The target is the papillomavirus protein E6. Its binding site runs along a helix rich in hydrophobic side chains and extends onto neighboring strands and loops that carry several arginines.

Target sequence: MARPRPMLGKLCMWCHEPLTNLDALNFLECNLSMVWRNGTPYGACKACVEFQCFLEVYLHSEGDYRPREVAQEVGRSLCDVRVRCWSCSKPLTKNEKQEIELLGKPLTKVRHKEWRALCYNCGLPRHDREWLPVIEGDCSI

Starting minibinder, 80 residues: MSEYREMPKWLKEVMEEAEKEGMTPEEFNQYLVKGVRASGLDFFINPEDQNVSEEEFNRRLDAFYEFHQDFKERLKKVRQ

Computed backbone of the complex, before any changes:
Amino acid sequence: MARPRPMLGKLCMWCHEPLTNLDALNFLECNLSMVWRNGTPYGACKACVEFQCFLEVYLHSEGDYRPREVAQEVGRSLCDVRVRCWSCSKPLTKNEKQEIELLGKPLTKVRHKEWRALCYNCGLPRHDREWLPVIEGDCSI
Amino acid sequence: MSEYREMPKWLKEVMEEAEKEGMTPEEFNQYLVKGVRASGLDFFINPEDQNVSEEEFNRRLDAFYEFHQDFKERLKKVRQ
């Protein structure tokens, strides 16, 4: 177990606020890469990541696709396609992609060849989301 | 169709404020595109996108910071 969180206290590149514990954990869970500017390492806080996720889909959506259409277009099983959550940016697990396939849930194409869908946790009713902040507070601005 | 395609209320509010100031819907979309393209979200997601000169990298980050501050100011106006 890593006692220090490498991103804790580093600045969010976008809002310049220091990352909280939750921000640092979220940054790692989203599998995001640190950005360096003028020798200073930056991360991104949860709220700013979610802000960018909404804008990305709003501005760059190229439509919604069924799972079979996605697999046909990329020439691979959906489980082998990188998919990030539309709401939180976390990469979807293999199990989450399998559920999407089984239930026929839509995926959104963005920026030519990237795919977004709703991860399992963000698709839960709010009272079941033990690890995420209430979305209403940050993303529902 | 898709829940992702509906404009969030906070974004719609900022768009309406901008329209009151004389910005057309096309100008507003260009304002957002300019900000998002400079955003650096891709930098956090795709490290290979950081293969630009340091000068270009810093220019894009400075542009995003200015956009983000401006966007937050507009949102504050709407919500007073």

All structures and outcomes here are computed predictions, not laboratory measurements. Each candidate is made from, and compared with, the best design so far. Residues belong to the binder unless marked as the target's.

Problem: F57 rests on target V35, D62 forms a salt bridge with target R37, and R79 has no stable partner. What does F57Q+D62T+R79L do?

Solution: Predicted binding hardly changes, so the starting design stays. Q57 hydrogen-bonds to the backbone of target W36, L79 grazes target I135, and the salt bridge disappears. Gains and losses may cancel.

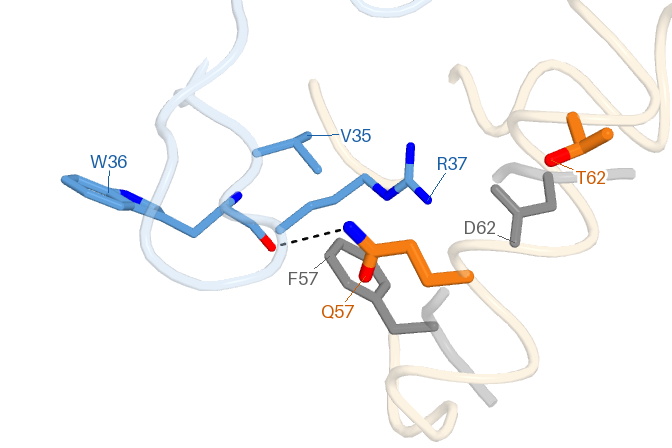
F57Q+D62T beside target V35, W36 and R37, with old side chains gray, new ones orange and target residues blue. Dashes in these pictures mark polar contacts in a single prediction; some don't hold up in repeat predictions, and the text doesn't count them.

Problem: Y4, in the N-terminal loop, lies against target W86. How does Y4Q fare?

Solution: It comes out level in the prediction and is dropped. Q4 makes no lasting contact, suggesting that the ring contributes little.

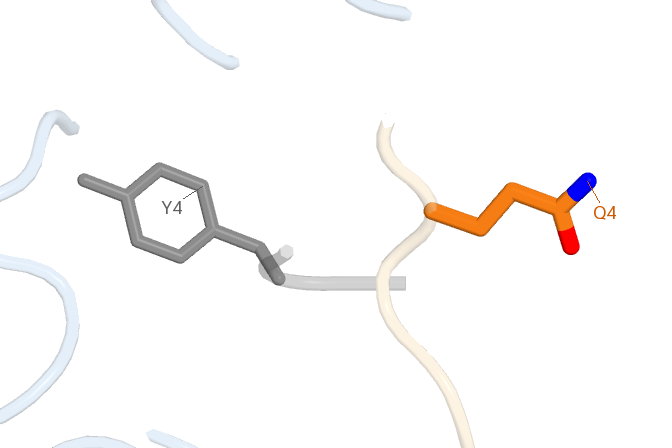
Y4Q, with the old binder overlaid on the new pose.

Problem: F64, in helix 4, presses against target W14 and Q52. What follows from F64S?

Solution: Predicted binding is far stronger, and F64S is kept. S64 hydrogen-bonds to target W14, which Y65 now also touches. The small polar side chain may relieve crowding and let its neighbors settle closer.

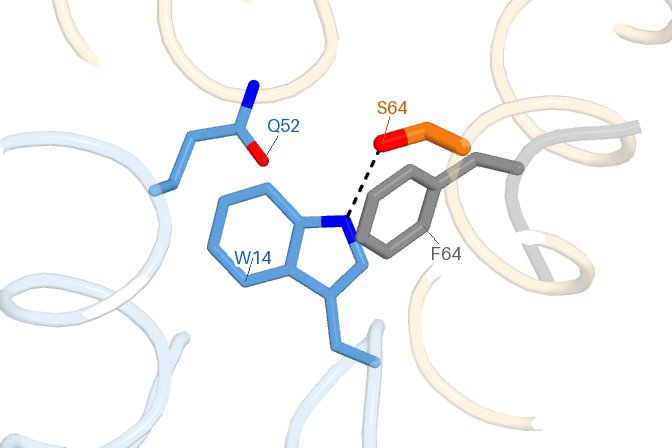
F64S beside target W14 and Q52.

Problem: L61, in helix 4, touches target M13, V35 and R37. What does L61F change?

Solution: The prediction stays about the same, and leucine remains. The ring also reaches target Y42, but H68 loses a hydrogen bond to target Q52, possibly offsetting the gain.

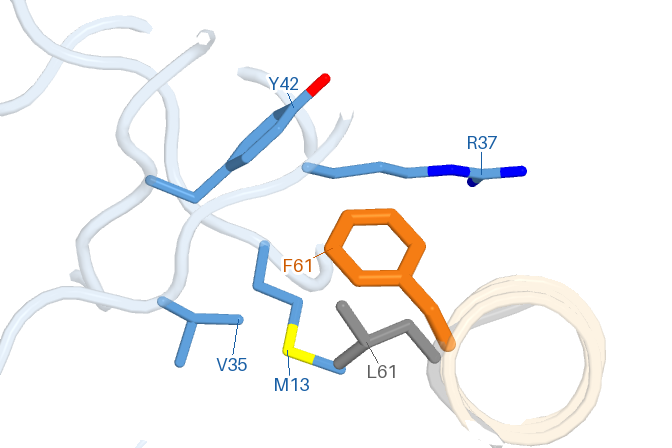
L61F among target M13, V35, R37 and Y42.

Problem: E3 grazes target D64, and Y4 touches target V57 and W86. F44, in helix 3, fills a pocket including target M13, W14, F27 and L32. How does E3K+Y4N+F44L compare?

Solution: It ties in the prediction and is set aside. K3 and N4 lose contact. L44 fills less of the pocket but retains a backbone hydrogen bond to target S33, which may matter more than bulk.

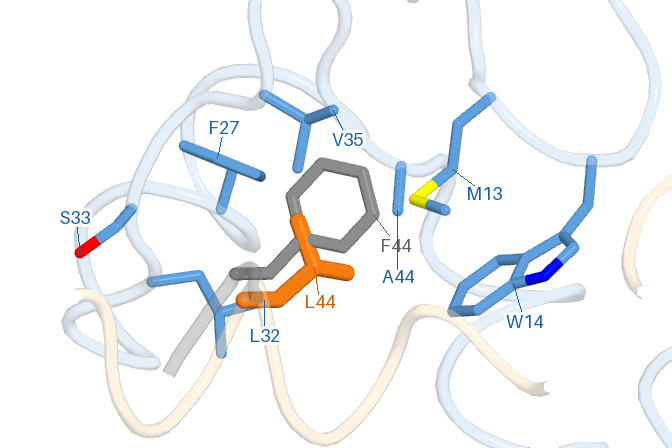
F44L among target M13, W14, F27, L32 and S33.

Problem: Along helix 4, L61 touches target M13, V35 and R37, while F67 touches target F51 and L55. H68 meets target W14 and F51 and hydrogen-bonds to target Q52. What does L61Q+F67M+H68V do?

Solution: It comes out behind in the prediction and is dropped. Q61 gains a hydrogen bond to target H16, but M67 keeps only target F51, and V68 only target W14. Thinner coverage of the target helix is a plausible cause.

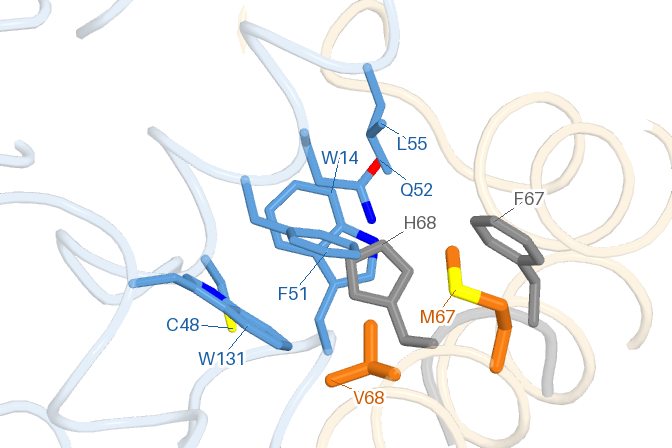
F67M+H68V near target W14, F51, Q52 and L55.

Problem: V36, in helix 2, sits against target L55, E56 and L59. Loop residue Q50 hydrogen-bonds to the backbone of target M34, and F71, in helix 4, meets target F51. What about V36Q+Q50D+F71V?

Solution: Predicted binding is far weaker, so none is kept. Q36 hydrogen-bonds to target Q52 and H60, D50 loses contact, and V71 still touches target F51. Burying a polar group, losing the backbone bond or removing the ring could each contribute.

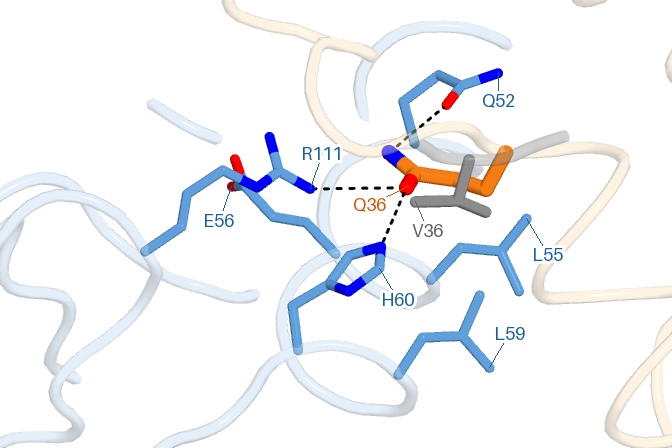
V36Q near target Q52, L55, E56, L59 and H60.

Problem: F44 occupies the pocket around target M13, W14 and L32. What happens with F44V alone?

Solution: Predicted binding is essentially unchanged, and F44 stays. Valine packs only against target L32 yet preserves the backbone bond to target S33, so filling the pocket appears unnecessary.

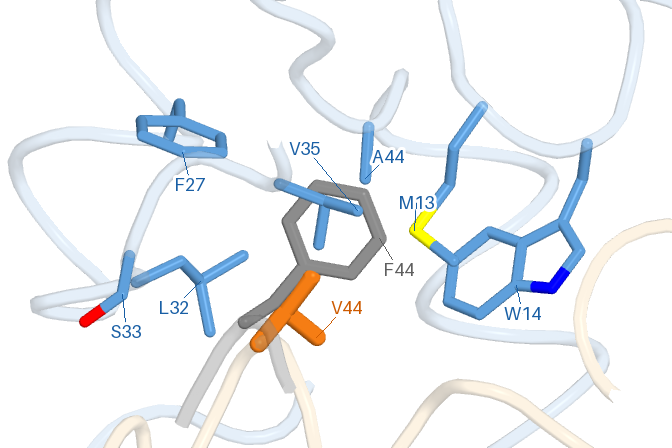
F44V among target M13, W14, F27, L32 and S33.

Problem: Y4 touches target V57 and W86, F44 fills its pocket, and E73, in helix 4, has no stable partner. How does Y4N+F44V+E73K fare?

Solution: It draws level in the prediction and is not adopted. N4 and K73 make no lasting contact, while V44 holds target L32 and S33. Both rings again seem dispensable.

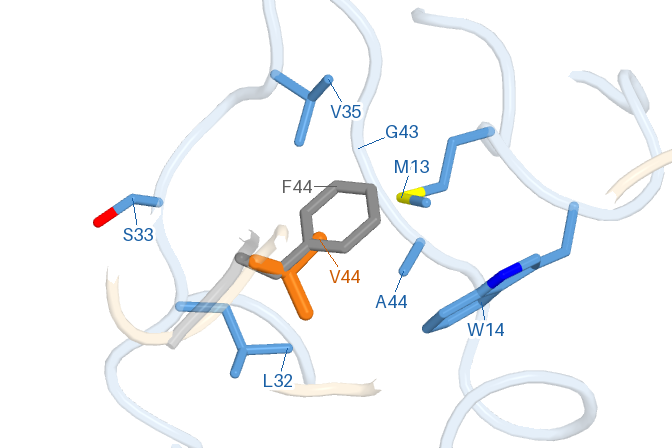
F44V near target M13, W14, L32 and S33.

Problem: F43, in helix 3, grazes target V35, L61 touches target M13, V35 and R37, and F71 meets target F51. What does F43L+L61I+F71I do?

Solution: It is predicted to destabilize the complex greatly and is discarded. L43 brushes target M13 and V35, I61 loses target V35, and I71 still meets target F51. These modest changes do not explain so large a drop. Both candidates replacing F71 fall far behind, hinting that its ring matters, though neither isolates it.

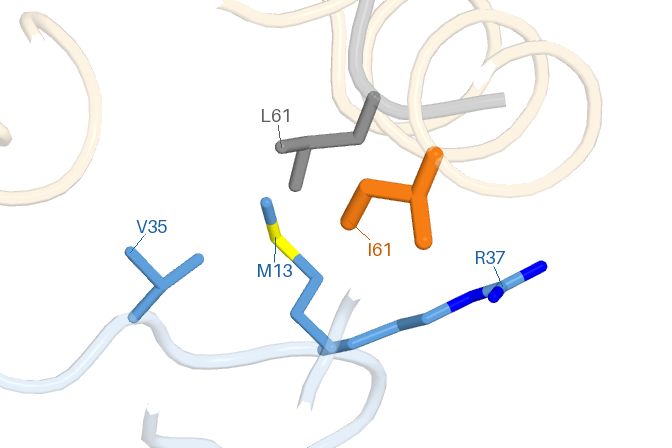
L61I beside target M13, V35 and R37.

Problem: Y4 touches target V57 and W86, loop residue N46 hydrogen-bonds to target R82, and Y65, in helix 4, rests on target W14 and H16. How does Y4M+N46W+Y65I compare?

Solution: Predicted binding is similar, and nothing carries forward. M4 only skims the surface, W46 lies against target R82, R84 and P91 and hydrogen-bonds to target E114, and I65 meets target M13 and W14. The binder shifts, perhaps trading contacts of similar worth.

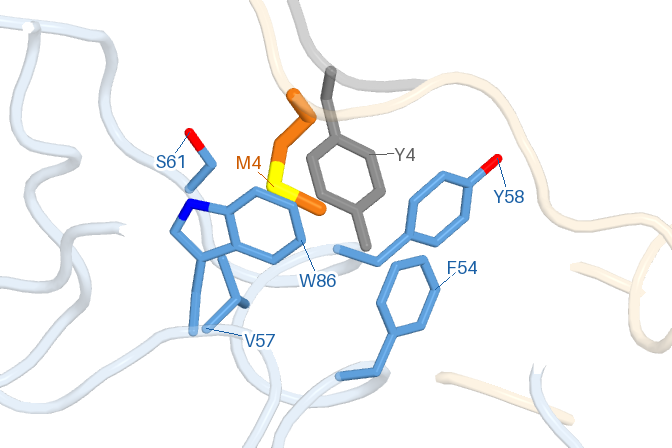
Y4M near target F54, V57, Y58 and W86.

Problem: Y4 touches target V57 and W86, F44 fills its pocket, and neighboring I45 leans on target R84. What follows from Y4F+F44L+I45L?

Solution: The prediction is about even, so the best design so far stands. F4 and L45 keep the same partners, and L44 retains target M13, W14 and S33. These conservative mutations probably preserve what is needed.

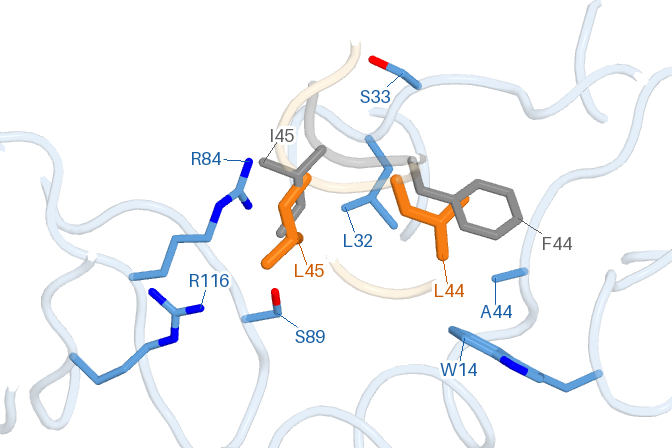
F44L+I45L near target W14, L32, S33 and R84.

Problem: The binder's R37, in helix 2, lies against target H60, with Y4 on target V57 and W86 and F44 in its pocket. What does Y4N+R37D+F44V do?

Solution: It comes out ahead in the prediction, and all three are kept. D37 hydrogen-bonds to target H60 and forms a salt bridge with target R111. N4 touches target W86, and V44 target M13 and L32. Since Y4N+F44V made no difference alongside E73K, the charge reversal is the likely cause.

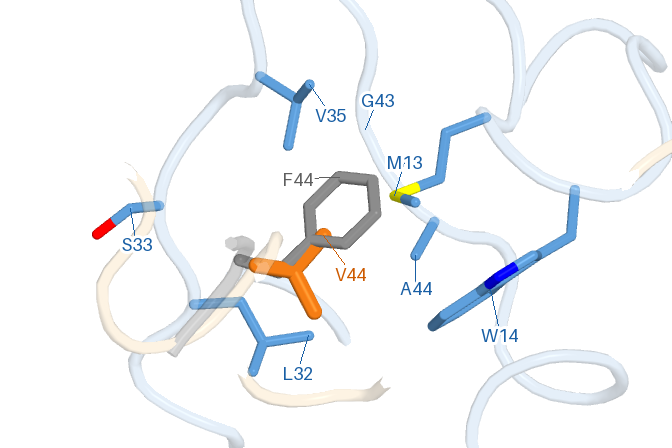
F44V beside target M13, W14, L32 and S33.

Problem: F43 now rests on target M13. How does F43N fare?

Solution: Predicted binding holds steady, and F43 remains. Asparagine touches the same methionine, so a ring seems optional here.

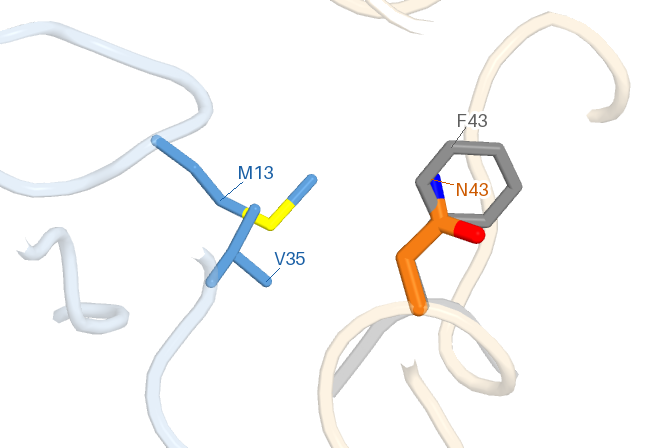
F43N beside target M13 and V35.

Problem: D42, in helix 3, sits near the like-charged target E114, I45 touches target R84, and D62 pairs with target R37. What about D42A+I45L+D62L?

Solution: Predicted binding is weaker, and the candidate is dropped. A42 and L62 have no stable partners, while L45 keeps target R84. Removing two acids near an arginine-rich surface may hurt, but an earlier candidate tolerates losing the D62 salt bridge, so the cause is uncertain.

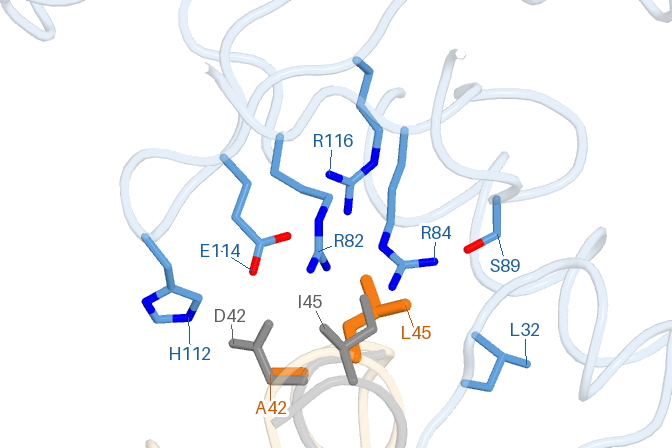
D42A+I45L near target R82, R84, E114 and R116.

Problem: M1 has no stable partner, loop residue S39 hydrogen-bonds to target W14 and Q52, and L61 touches target M13 and R37. How does M1R+S39L+L61F compare?

Solution: It is predicted to stabilize the complex and becomes the best design so far. R1 grazes target D64. L39 covers target M13 and W14, keeping a backbone bond to the latter, and F61 adds target H16 and Y42. Broader hydrophobic packing probably helps, although L61F alone is neutral in an earlier design and no single mutation can be credited.

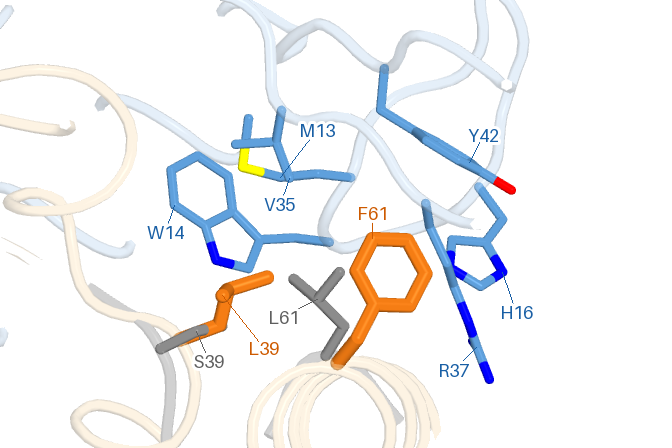
S39L+L61F among target M13, W14, H16, R37 and Y42.

Problem: H68 touches target W14, F51 and Q52, hydrogen-bonding to the glutamine. What does H68F change?

Solution: The two designs are about equal in the prediction, so histidine stays. F68 keeps those neighbors and adds target C48, perhaps compensating for the lost hydrogen bond.

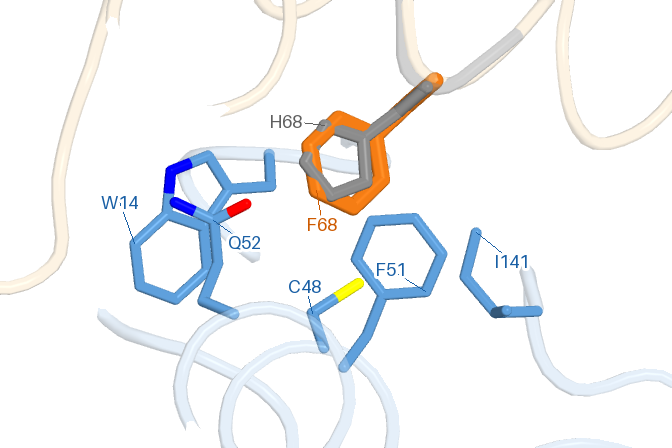
H68F among target W14, C48, F51 and Q52.

Problem: Loop residue P8 rests on target F54, and L75, in helix 4, grazes target V134. V44 touches target M13 and L32 and shares a backbone bond with target S33. What does P8S+V44E+L75A do?

Solution: It comes out behind in the prediction and is not kept. The binder shifts, S8 only brushes target F54, and A75 loses contact. E44 touches target S33 without the backbone bond. A charge probably suits this hydrophobic pocket poorly, though the other mutations may contribute.

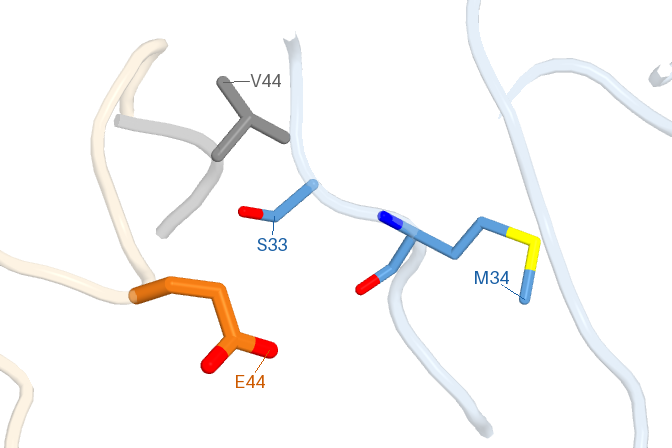
V44E near target S33 and M34, with the old binder overlaid on the new pose.

The best design overall carries M1R+Y4N+R37D+S39L+F44V+L61F+F64S. Its interface is modelled with confidence, and its predicted binding is far stronger than the starting design's.

Final sequence: RSENREMPKWLKEVMEEAEKEGMTPEEFNQYLVKGVDALGLDFVINPEDQNVSEEEFNRRFDASYEFHQDFKERLKKVRQ

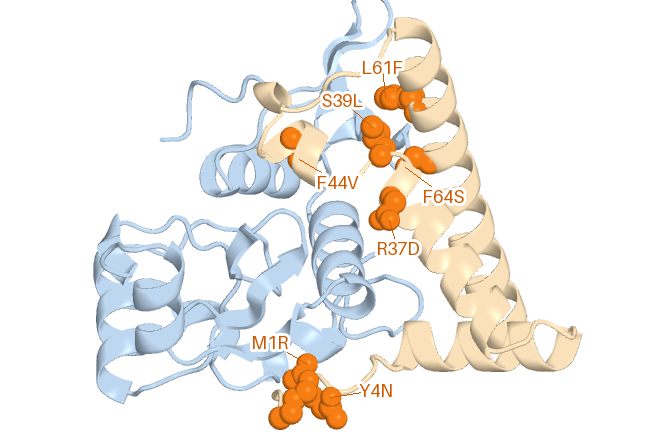
The final complex, with the target pale blue, the binder pale orange and side chains that differ from the start as orange spheres.

The predictions favor hydrophobic coverage of the target helix, with W10, F67 and F71 on target F51, V36 on target L55 and L59, and a ring at position 68. Beside target W14, they clearly prefer a small polar serine to phenylalanine at 64, and they favor a combination that includes leucine at 39 and phenylalanine at 61. Position 37 appears to want an acid facing target H60 and R111. Position 44 accepts large or small hydrophobic side chains that preserve the backbone bond to target S33, while 4 and 43 need no ring.

On the less certain evidence of combined mutations, the predictions disfavor shrinking F71, stripping the rings from both 67 and 68, making 36 polar, putting an acid at 44, and removing the acids at both 42 and 62.